The target is a DUF2384 domain-containing protein from Xanthomonadaceae.

Target sequence: MSSQFSENNPRLAGPALKAFSEIAQAWSLTTSEQLSILGLAAGGGDVCLDAVAMGERSTQAIQRISYVIGIYRALHTIFPNRLQANAWVRQVNSGALFKGETALAVMCSGGTDGLSSVRQYLEAGGMIDV

Starting antibody Fv, numbered sequentially along each chain: VH: QVQLQESGPGLVKPSETLSLTCTVSGYLELLPEWHWVRQAPGKGLEWLGVIDFQGDPQYNTPFTSRLTISVDTSKNQFSLKLSSVTAADTAVYYCARDNIGPFDHWGQGTLVTVSS VL: EIVLTQSPDFQSVTPKEKVTITCRASQSVGFAIHWYQQKPDQSPKLLIKHASKSVSGIPSRFSGSGSGTDFTLTINSLEAEDAATYYCQQSYSRPFTFGQGTKLEIK

A model of the two together, with the target as the first chain:
């Protein structure tokens, strides 16, 4: 069964941005951090998230939001305390993926691969007790 | 305000395919996930599977060869197909919203009877 | 798969008494246990989420506790309307699973 959330489904932009806004608020993300995560980091202009719903970048942003939703859900599975779950992205982490950086830093600088790596880390490593 | 409603035939013949649709009022939100759960008469609740917003389903192990879950975001619907049914598949079928773990909203449920 | 075992299967209780239902998981599920009430011919209703968190619209007599493998749902002063079947459910890993249910009746 092929995904109904394919790259060219502009109907998803509104719902995706709403979901992202809720997560951004929970993680206390700055505007700069939000734009970096979505692949919209300014090339020298003011980029409004509302414009993504109608812009050429919506497909990339929706894909990145899919990873962000996965990360958010994994955190709230691992950490039953919402404060701990929401704070985790800013904690300095010595794990192999992070090497002393925060997950947020990886998410902001690593593009889709960075987001995917954080999600995979949480889905595998956060549930494994060694 | 979220409401879920199951629809589909209440009687299915053995060996045929059971097909149900869940309609979600308003937007099909992307942060929650959408599940199917069933309950045989007089029995407990059994999780069937889930579909994420990318359209990738996950199924409970006994159903992996017979179950298909799909989503149609244009209609705010997700669907269940269970092939090769037997009397053991007679149950009330629920759709449910997973709000990051708990099922906080359920449809009313629809009884599907598998009988000749 | 994570098996959830509830105790007791059935309990007959006098109104205004305290009722305790337990749920034991076959492996640690952290706090990812949720409790539901189901009355005959009705859909399940969420009572308690994430082991102990309250749910809007649910009477305060319902509370939950526990972590890891052992969880408890408590009804502090049972009312007649609380006669129902109660289920625990884990969302720690897929497949999600339910306990077998605990039926409460009122004496």
């Amino acid at each position: 069964m092929s995904s109904q959330f394919s790259e060219n489904n502009p109907r998803l932009a509104g719902p995706a941005l709403k979901a992202f806004s809720e997560i951004a608020q929970a993680w206390s993300l700055t505007t700069s951090e939000q734009l970096s995560i979505l692949g919209l980091a300014a090339g020298g202009g003011d980029v409004c998230l509302d414009a993504v719903a109608m812009g050429e970048r919506s497909t990339q942003a929706i894909q990145r939001i899919s990873y962000v939703i996965g990360i958010y859900r994994a955190l709230h599975t691992i950490f039953p305390n919402r404060l701990q779950a929401n704070a985790w992205v800013r904690q300095v982490n010595s794990g192999a993926l992070f090497k002393g950086e925060t997950a947020l830093a990886v998410m902001c600088s690593g593009g889709t691969d960075g987001l995917s790596s954080v999600r995979q880390y949480l889905e595998a490593g956060g549930m494994i007790d060694v | 305000q979220v409401q879920l409603q199951e629809s589909g035939p209440g009687l299915v013949k053995p060996s045929e395919t059971l097909s149900l649709t869940c309609t979600v009022s308003g937007y099909l939100e992307l942060l929650p996930e959408w599940h199917w759960v069933r309950q045989a008469p007089g029995k407990g609740l059994e999780w069937l599977g889930v579909i994420d917003f990318q359209g990738d389903p996950q199924y409970n192990t006994p159903f992996t060869s017979r179950l298909t879950i799909s989503v149609d975001t244009s209609k705010n619907q997700f669907s269940l197909k269970l092939s090769s049914v037997t009397a053991a598949d007679t149950a009330v079928y629920y759709c449910a919203r997973d709000n990051i773990g708990p099922f906080d909203h359920w449809g009313q449920g629809t009884l599907v009877t598998v009988s000749s | 798969e994570i098996v959830l075992t509830q105790s007791p299967d059935f309990q007959s209780v006098t109104p205004k008494e305290k009722v305790t239902i337990t749920c034991r998981a076959s492996q640690s599920v952290g706090f990812a246990i949720h409790w539901y009430q189901q009355k005959p011919d009705q859909s399940p209703k969420l009572l308690i989420k994430h082991a102990s968190k309250s749910v809007s619209g649910i009477p305060s007599r319902f509370s939950g506790s526990g972590s890891g493998t052992d969880f408890t749902l408590t009804i502090n002063s049972l009312e007649a309307e609380d006669a129902a079947t109660y289920y625990c459910q884990q969302s720690y890993s897929r497949p999600f699973t339910f306990g077998q249910g605990t039926k409460l009746e009122i004496k």

The structures and binding effects described here are plausible, but they are computed, not measured.

## Variant 1: heavy 54

Heavy Q54E changes a CDR-H2 glutamine that hydrogen-bonds to target S66 and, through a backbone contact, to S3. Here the change raises predicted binding over the starting design, and it is carried forward. Heavy E54 trades those bonds for a salt bridge with target R119, while neighboring heavy F53 gains contact with target G70, R73 and R119. The charge pair and added packing probably outweigh the lost bonds.

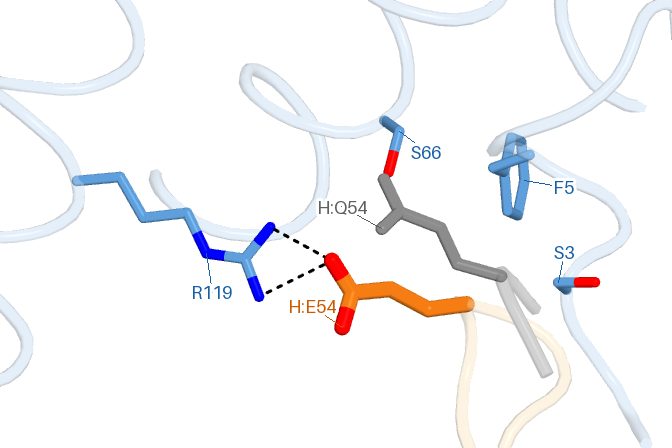
Heavy Q54E, with the old side chain gray, the new one orange, and target S3, F5, S66 and R119 blue. These views use one predicted model apiece and draw its polar contacts as dashes; the text goes by what most predictions agree on, which may be fewer bonds.

## Variant 2: heavy 30, 56 and 100

Heavy L30F/D56F/I100L alters all three heavy CDRs. Heavy L30 rests against target F5, P15, A16 and I69, heavy D56 grazes target S2 and S3, and heavy I100 meets target Y72, R73 and H76. Should the binder carry these changes, its predicted affinity falls far below that of the best design so far. No reliable binding position emerges. The new side chains may fit poorly, but their effects cannot be separated.

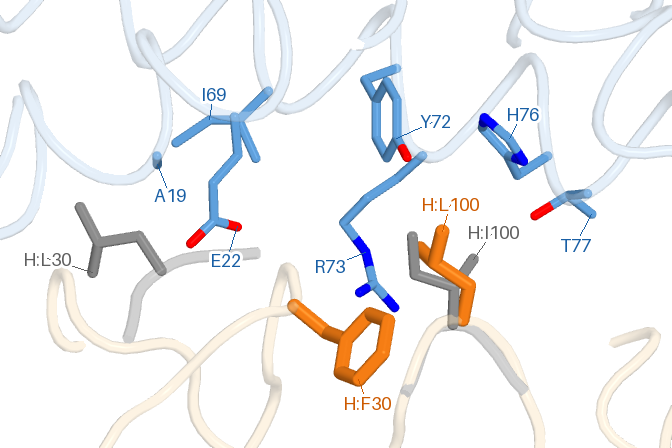
Heavy L30F/I100L laid onto the earlier pose, near target A19, I69, Y72 and H76.

## Variant 3: heavy 101

Heavy G101D replaces a CDR-H3 glycine that has no lasting contact with the target. In this variant, modelled recognition is far poorer than in the best design so far, and the antibody's placement is uncertain. Lost contacts cannot explain this. An added charged side chain may disturb the loop in this particular sequence.

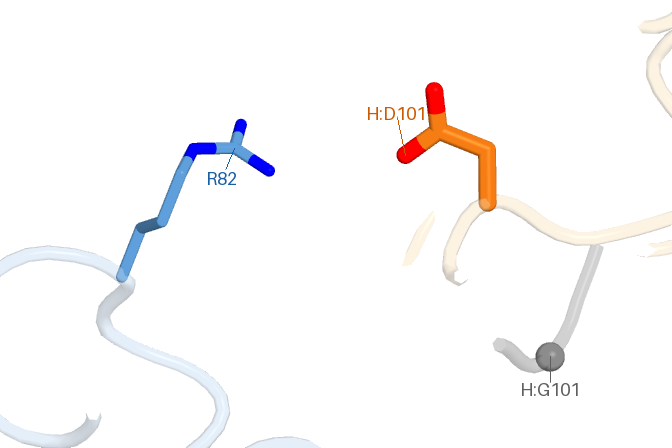
Heavy G101D laid onto the earlier pose, with target R82.

## Variant 4: heavy 31, 32 and 53

Heavy L31K/P32Y/F53Y changes a leucine nestled among target A19, E22, I23, I69 and Y72, a proline that brushes R73, and a phenylalanine lying against S66, I69, G70, R73 and R119. These changes are predicted to make the binder far less sticky than the best design so far. The complex is too uncertain to show new contacts. Burying lysine in the leucine's largely nonpolar surroundings is one plausible cost.

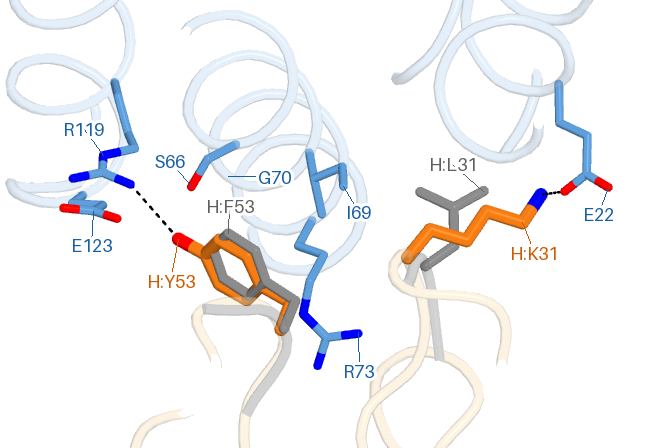
Heavy L31K/F53Y, with target E22, I69, R73 and R119.

## Variant 5: heavy 54 and 57, light 94

Heavy E54R/P57L comes with light R94S. Heavy E54 pairs with target R119, heavy P57 makes no consistent contact, and light R94 sits near the similarly charged target R73. The computed effect on binding is strongly unfavorable against the best design so far, with no dependable pose. Arginine at heavy 54 could repel target R119, outweighing any relief from removing light R94.

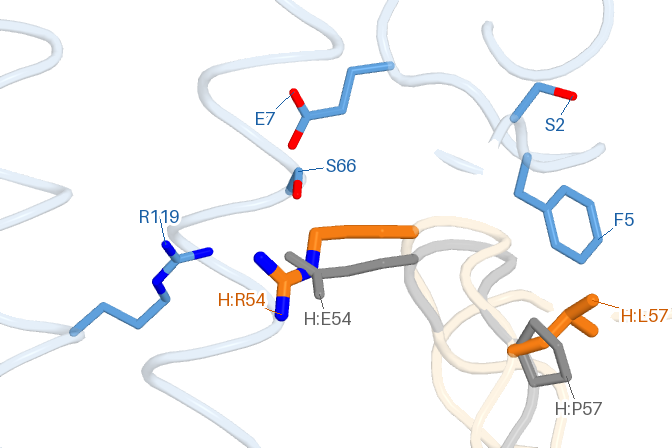
Heavy E54R/P57L, with target F5, S66 and R119.

## Variant 6: heavy 29, 55 and 100

Heavy E29R/G55F/I100L replaces a glutamate with no stable partner, a glycine that skims target S2 and F5, and the isoleucine against target Y72, R73 and H76. Here the changes lower predicted binding sharply from the best design so far, leaving the pose unresolved. Phenylalanine may not fit where glycine sits, or leucine may fill the isoleucine's space poorly.

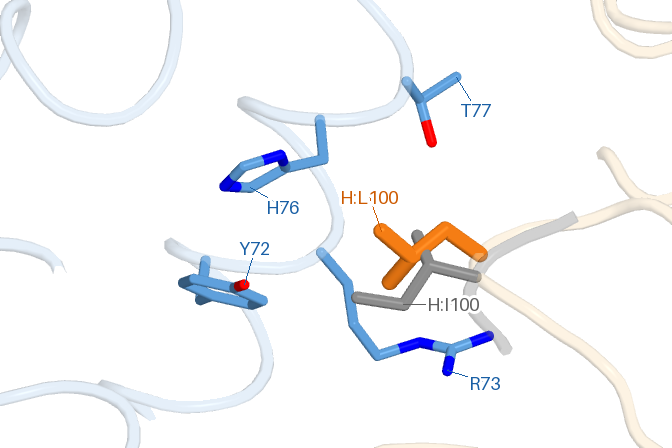
Heavy I100L, with target Y72, R73, H76 and T77.

## Variant 7: heavy 33 and 100, light 31

Heavy E33A/I100L is joined by light F31N. Heavy E33 forms a salt bridge with target R73, which heavy I100 also touches, and light F31 leans on target P80. With these changes, affinity is expected to fall far below that of the best design so far. No clear binding mode remains. Alanine cannot keep the salt bridge, a likely cost, though the other changes may contribute.

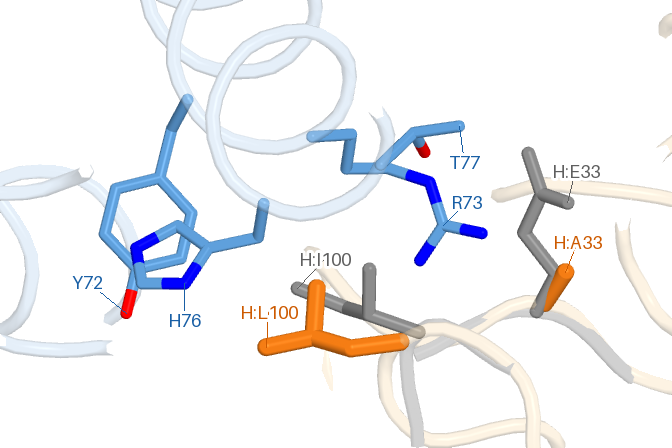
Heavy E33A/I100L laid onto the earlier pose, with target Y72, R73 and H76.

## Variant 8: light 31

Light F31N alone replaces the CDR-L1 ring that rests on target P80. In this variant, predicted recognition is poorer, so the heavy Q54E variant remains the best design so far. The new contacts cannot be assigned reliably. Aromatic rings stack well on proline, and in this arrangement a small polar amide probably cannot supply the same support.

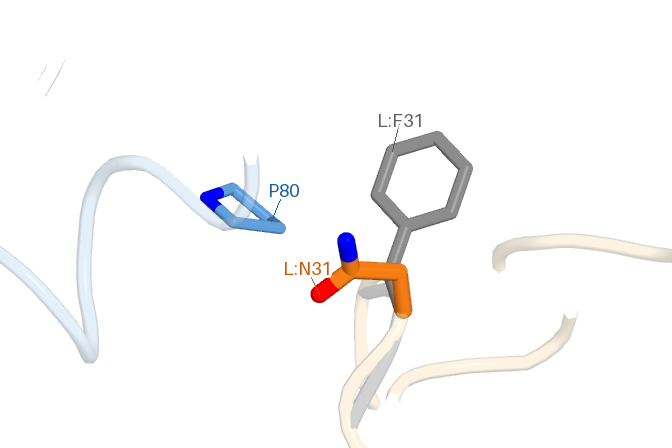
Light F31N laid onto the earlier pose, beside target P80.

## Variant 9: heavy 29, 54 and 101

Heavy E29S/E54Q/G101D changes two residues without steady contacts, E29 and G101, and returns position 54 to glutamine in place of the glutamate paired with target R119. The combination is predicted to make the binder far stickier than the best design so far, and all three changes are carried forward.

The pose shifts. Heavy S29 and Y27 now both lie against target K18 and hydrogen-bond to target E22. Heavy D101 just reaches target R82, heavy Q54 has no regular partner, and heavy F53 loses target I69, G70 and R119. Serine plausibly lets CDR-H1 approach target E22, which glutamate would repel, although no variant isolates it. Heavy G101D is strongly unfavorable alone, so its companions evidently matter.

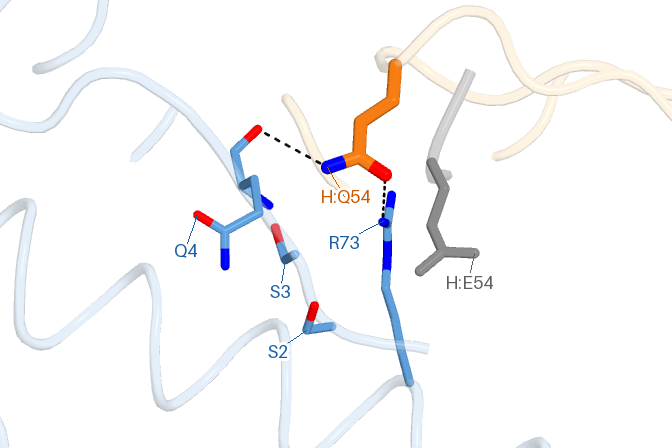
Heavy E54Q, with the old binder laid onto the new pose and target S2, S3, Q4 and R73 drawn.

## Variant 10: heavy 57, light 31 and 53

Heavy P57T accompanies light F31N/K53E. Heavy P57 has no persistent contact, light F31 now only grazes target N81, and light K53 brushes target L83. The computed effect on binding is favorable against the best design so far, and all three changes are kept.

Heavy T57 still has no steady partner, light N31 skims target P80 and N81, and light E53 lightly touches target R82. Heavy F53 gains target S66 and I69, and heavy Q54 gains target F5, while losses include a salt bridge from heavy D98 to target R82. Glutamate may suit that arginine's neighborhood better than lysine does. Light F31 may also be easier to replace now that it no longer rests on target P80.

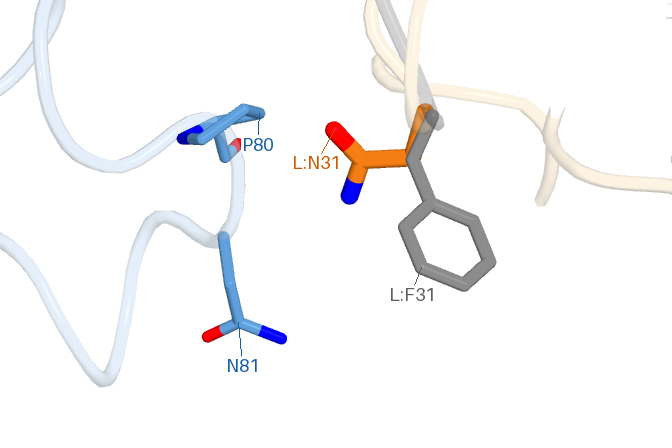
Light F31N, with the old binder laid onto the new pose beside target P80 and N81.

## Variant 11: light 53

Light E53R reverses the charge of the CDR-L2 residue at the edge of target R82. Here the change lowers predicted binding from the best design so far. Light R53 settles against target L83, and heavy D98 and N99 gain polar bonds to target R82. However, heavy F53, Q54 and T73 lose their respective contacts with target S66, F5 and L12. Gains on one side of the interface seem to cost packing on the other.

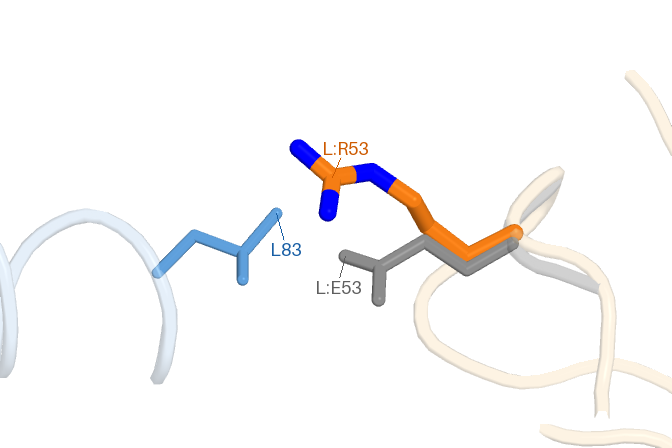
Light E53R, with the old binder laid onto the new pose beside target L83.

## Variant 12: heavy 53

Heavy F53L replaces the CDR-H2 ring that contacts target F5, S66 and I69. Should the binder carry it, predicted affinity falls below that of the best design so far. The pose moves, and heavy L53 meets target P15 instead. Despite some new contacts, heavy Y27 loses target E22 and heavy L28 loses target P15. The larger, flat ring probably helps hold an orientation that suits CDR-H1.

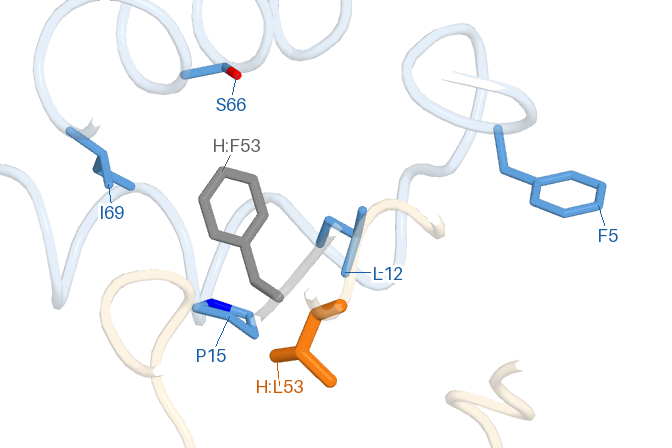
Heavy F53L, with target F5, P15, S66 and I69.

## Variant 13: heavy 29, 31 and 98

Heavy S29N/L31F/D98T changes the serine bonded to target E22 and the A19 backbone, the leucine lodged by target I23, I69 and Y72, and an aspartate paired with target R73. In this variant, modelled recognition is far poorer than in the best design so far, with no trustworthy pose. Crowding in CDR-H1 and loss of the salt bridge are both possible causes.

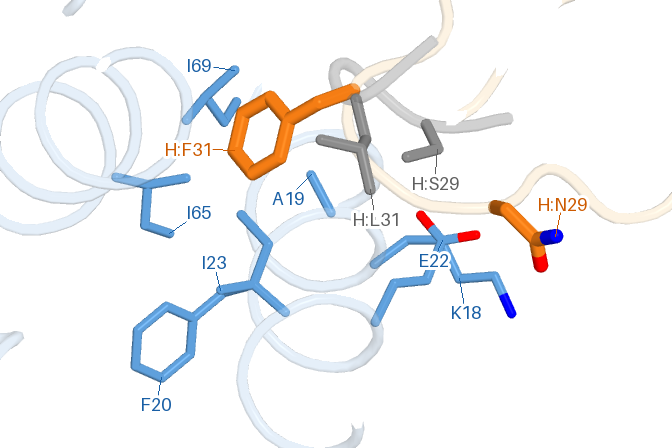
Heavy S29N/L31F laid onto the earlier pose, with target K18, A19, E22, I23 and I69.

## Variant 14: heavy 30, 31 and 32

Heavy L30A/L31Y/P32S changes consecutive CDR-H1 residues. Heavy L30 covers target F5, P15 and A16, heavy L31 fills the adjoining pocket, and heavy P32 grazes target R73. The changes render the modelled binder far less sticky than the best design so far, and its position is poorly defined. Alanine may leave a gap, tyrosine may overfill the pocket, and losing proline may loosen the loop.

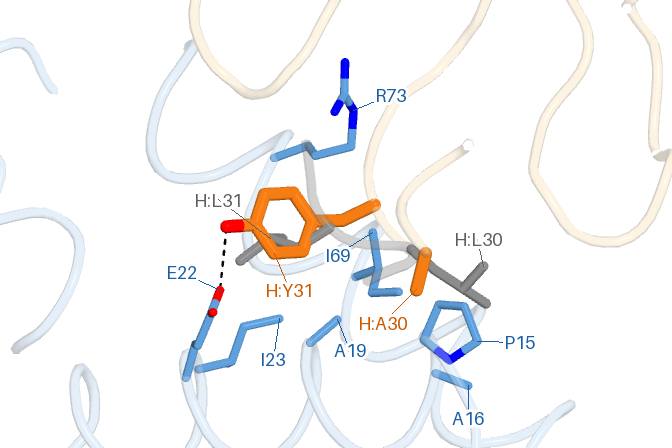
Heavy L30A/L31Y, with target P15, A16, I23 and I69.

## Variant 15: heavy 28 and 29, light 31

Heavy L28F/S29Y comes with light N31S. Heavy L28 sits on target P15, heavy S29 fits against target K18, A19 and E22, and light N31 skims target P80 and N81. The predicted effect on binding is strongly unfavorable relative to the best design so far. No convincing complex forms in the model. Tyrosine may be too large for serine's close approach to the helix, though it is not tested alone.

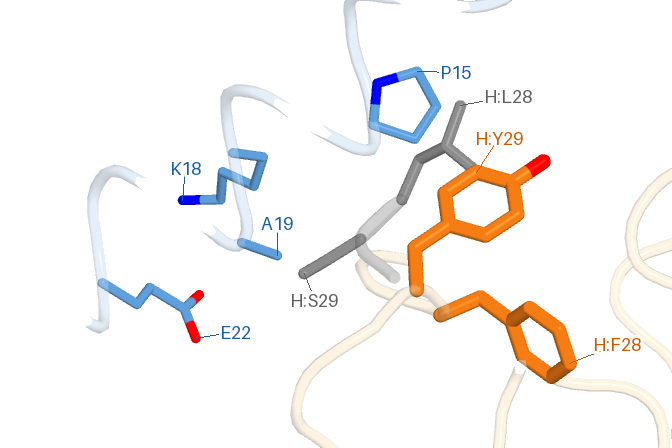
Heavy L28F/S29Y, with target P15, K18, A19 and E22.

## Variant 16: heavy 28, 31 and 100

Heavy L28S/L31I/I100L changes the leucine on target P15, the leucine among target I23, I69 and Y72, and the isoleucine now against target Y72, H76 and R82. Here the changes lower predicted binding greatly from the best design so far, and the pose is uncertain. Serine offers less nonpolar surface, while swapping leucine and isoleucine moves a branch point, which may matter in a snug site.

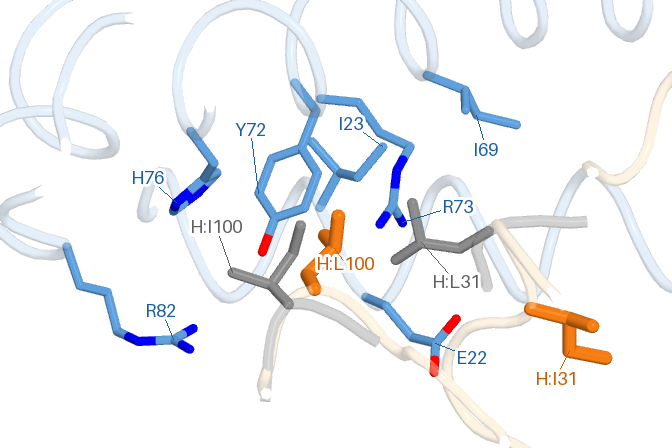
Heavy L31I/I100L laid onto the earlier pose, with target I23, I69, Y72, H76 and R82.

## What the target wants

The best design overall is variant 10, predicted to bind far better than the start and with a confidently modelled interface. It carries heavy E29S/P57T/G101D and light F31N/K53E.

Final sequence: VH: QVQLQESGPGLVKPSETLSLTCTVSGYLSLLPEWHWVRQAPGKGLEWLGVIDFQGDTQYNTPFTSRLTISVDTSKNQFSLKLSSVTAADTAVYYCARDNIDPFDHWGQGTLVTVSS VL: EIVLTQSPDFQSVTPKEKVTITCRASQSVGNAIHWYQQKPDQSPKLLIKHASESVSGIPSRFSGSGSGTDFTLTINSLEAEDAATYYCQQSYSRPFTFGQGTKLEIK

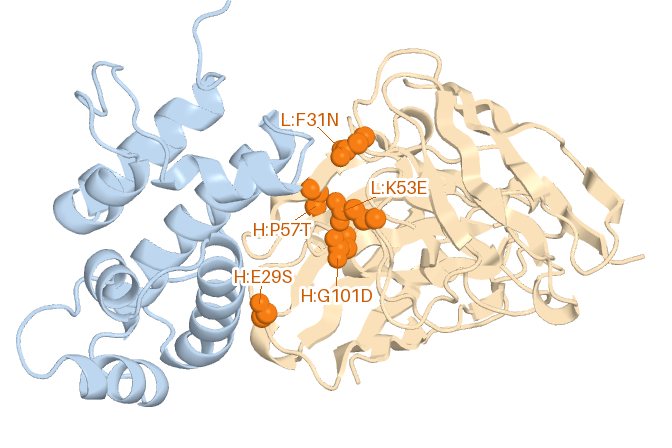
The whole final complex, with the target pale blue, the binder pale orange, and side chains that differ from the start as orange spheres.

The predictions favor an interface carried mainly by the heavy chain. In CDR-H1, leucines at 28, 30 and 31 cover the largely nonpolar surface around target P15, A16, A19, I23, I69 and Y72. Heavy Y27 and a small hydroxyl-bearing side chain at heavy 29 engage target K18 and E22. At heavy 53, phenylalanine is preferred to leucine against target F5, S66 and I69.

They also favor acidic partners for the target's arginines: heavy E33 and D98 for R73 and, in the final pose, heavy D101 for R82. Heavy I100 and light H50 also contact target R82, and nearby light 53 does better as glutamate than as arginine.

The predictions discourage bulky residues at heavy 29 to 31, lysine at heavy 31, leucine at heavy 100, and removal of the acids facing target R73, although all of this evidence comes from combined changes. Heavy 54, heavy 101 and light 31 appear to depend on the surrounding sequence and pose, so a change at these positions is worth reassessing whenever the binder shifts.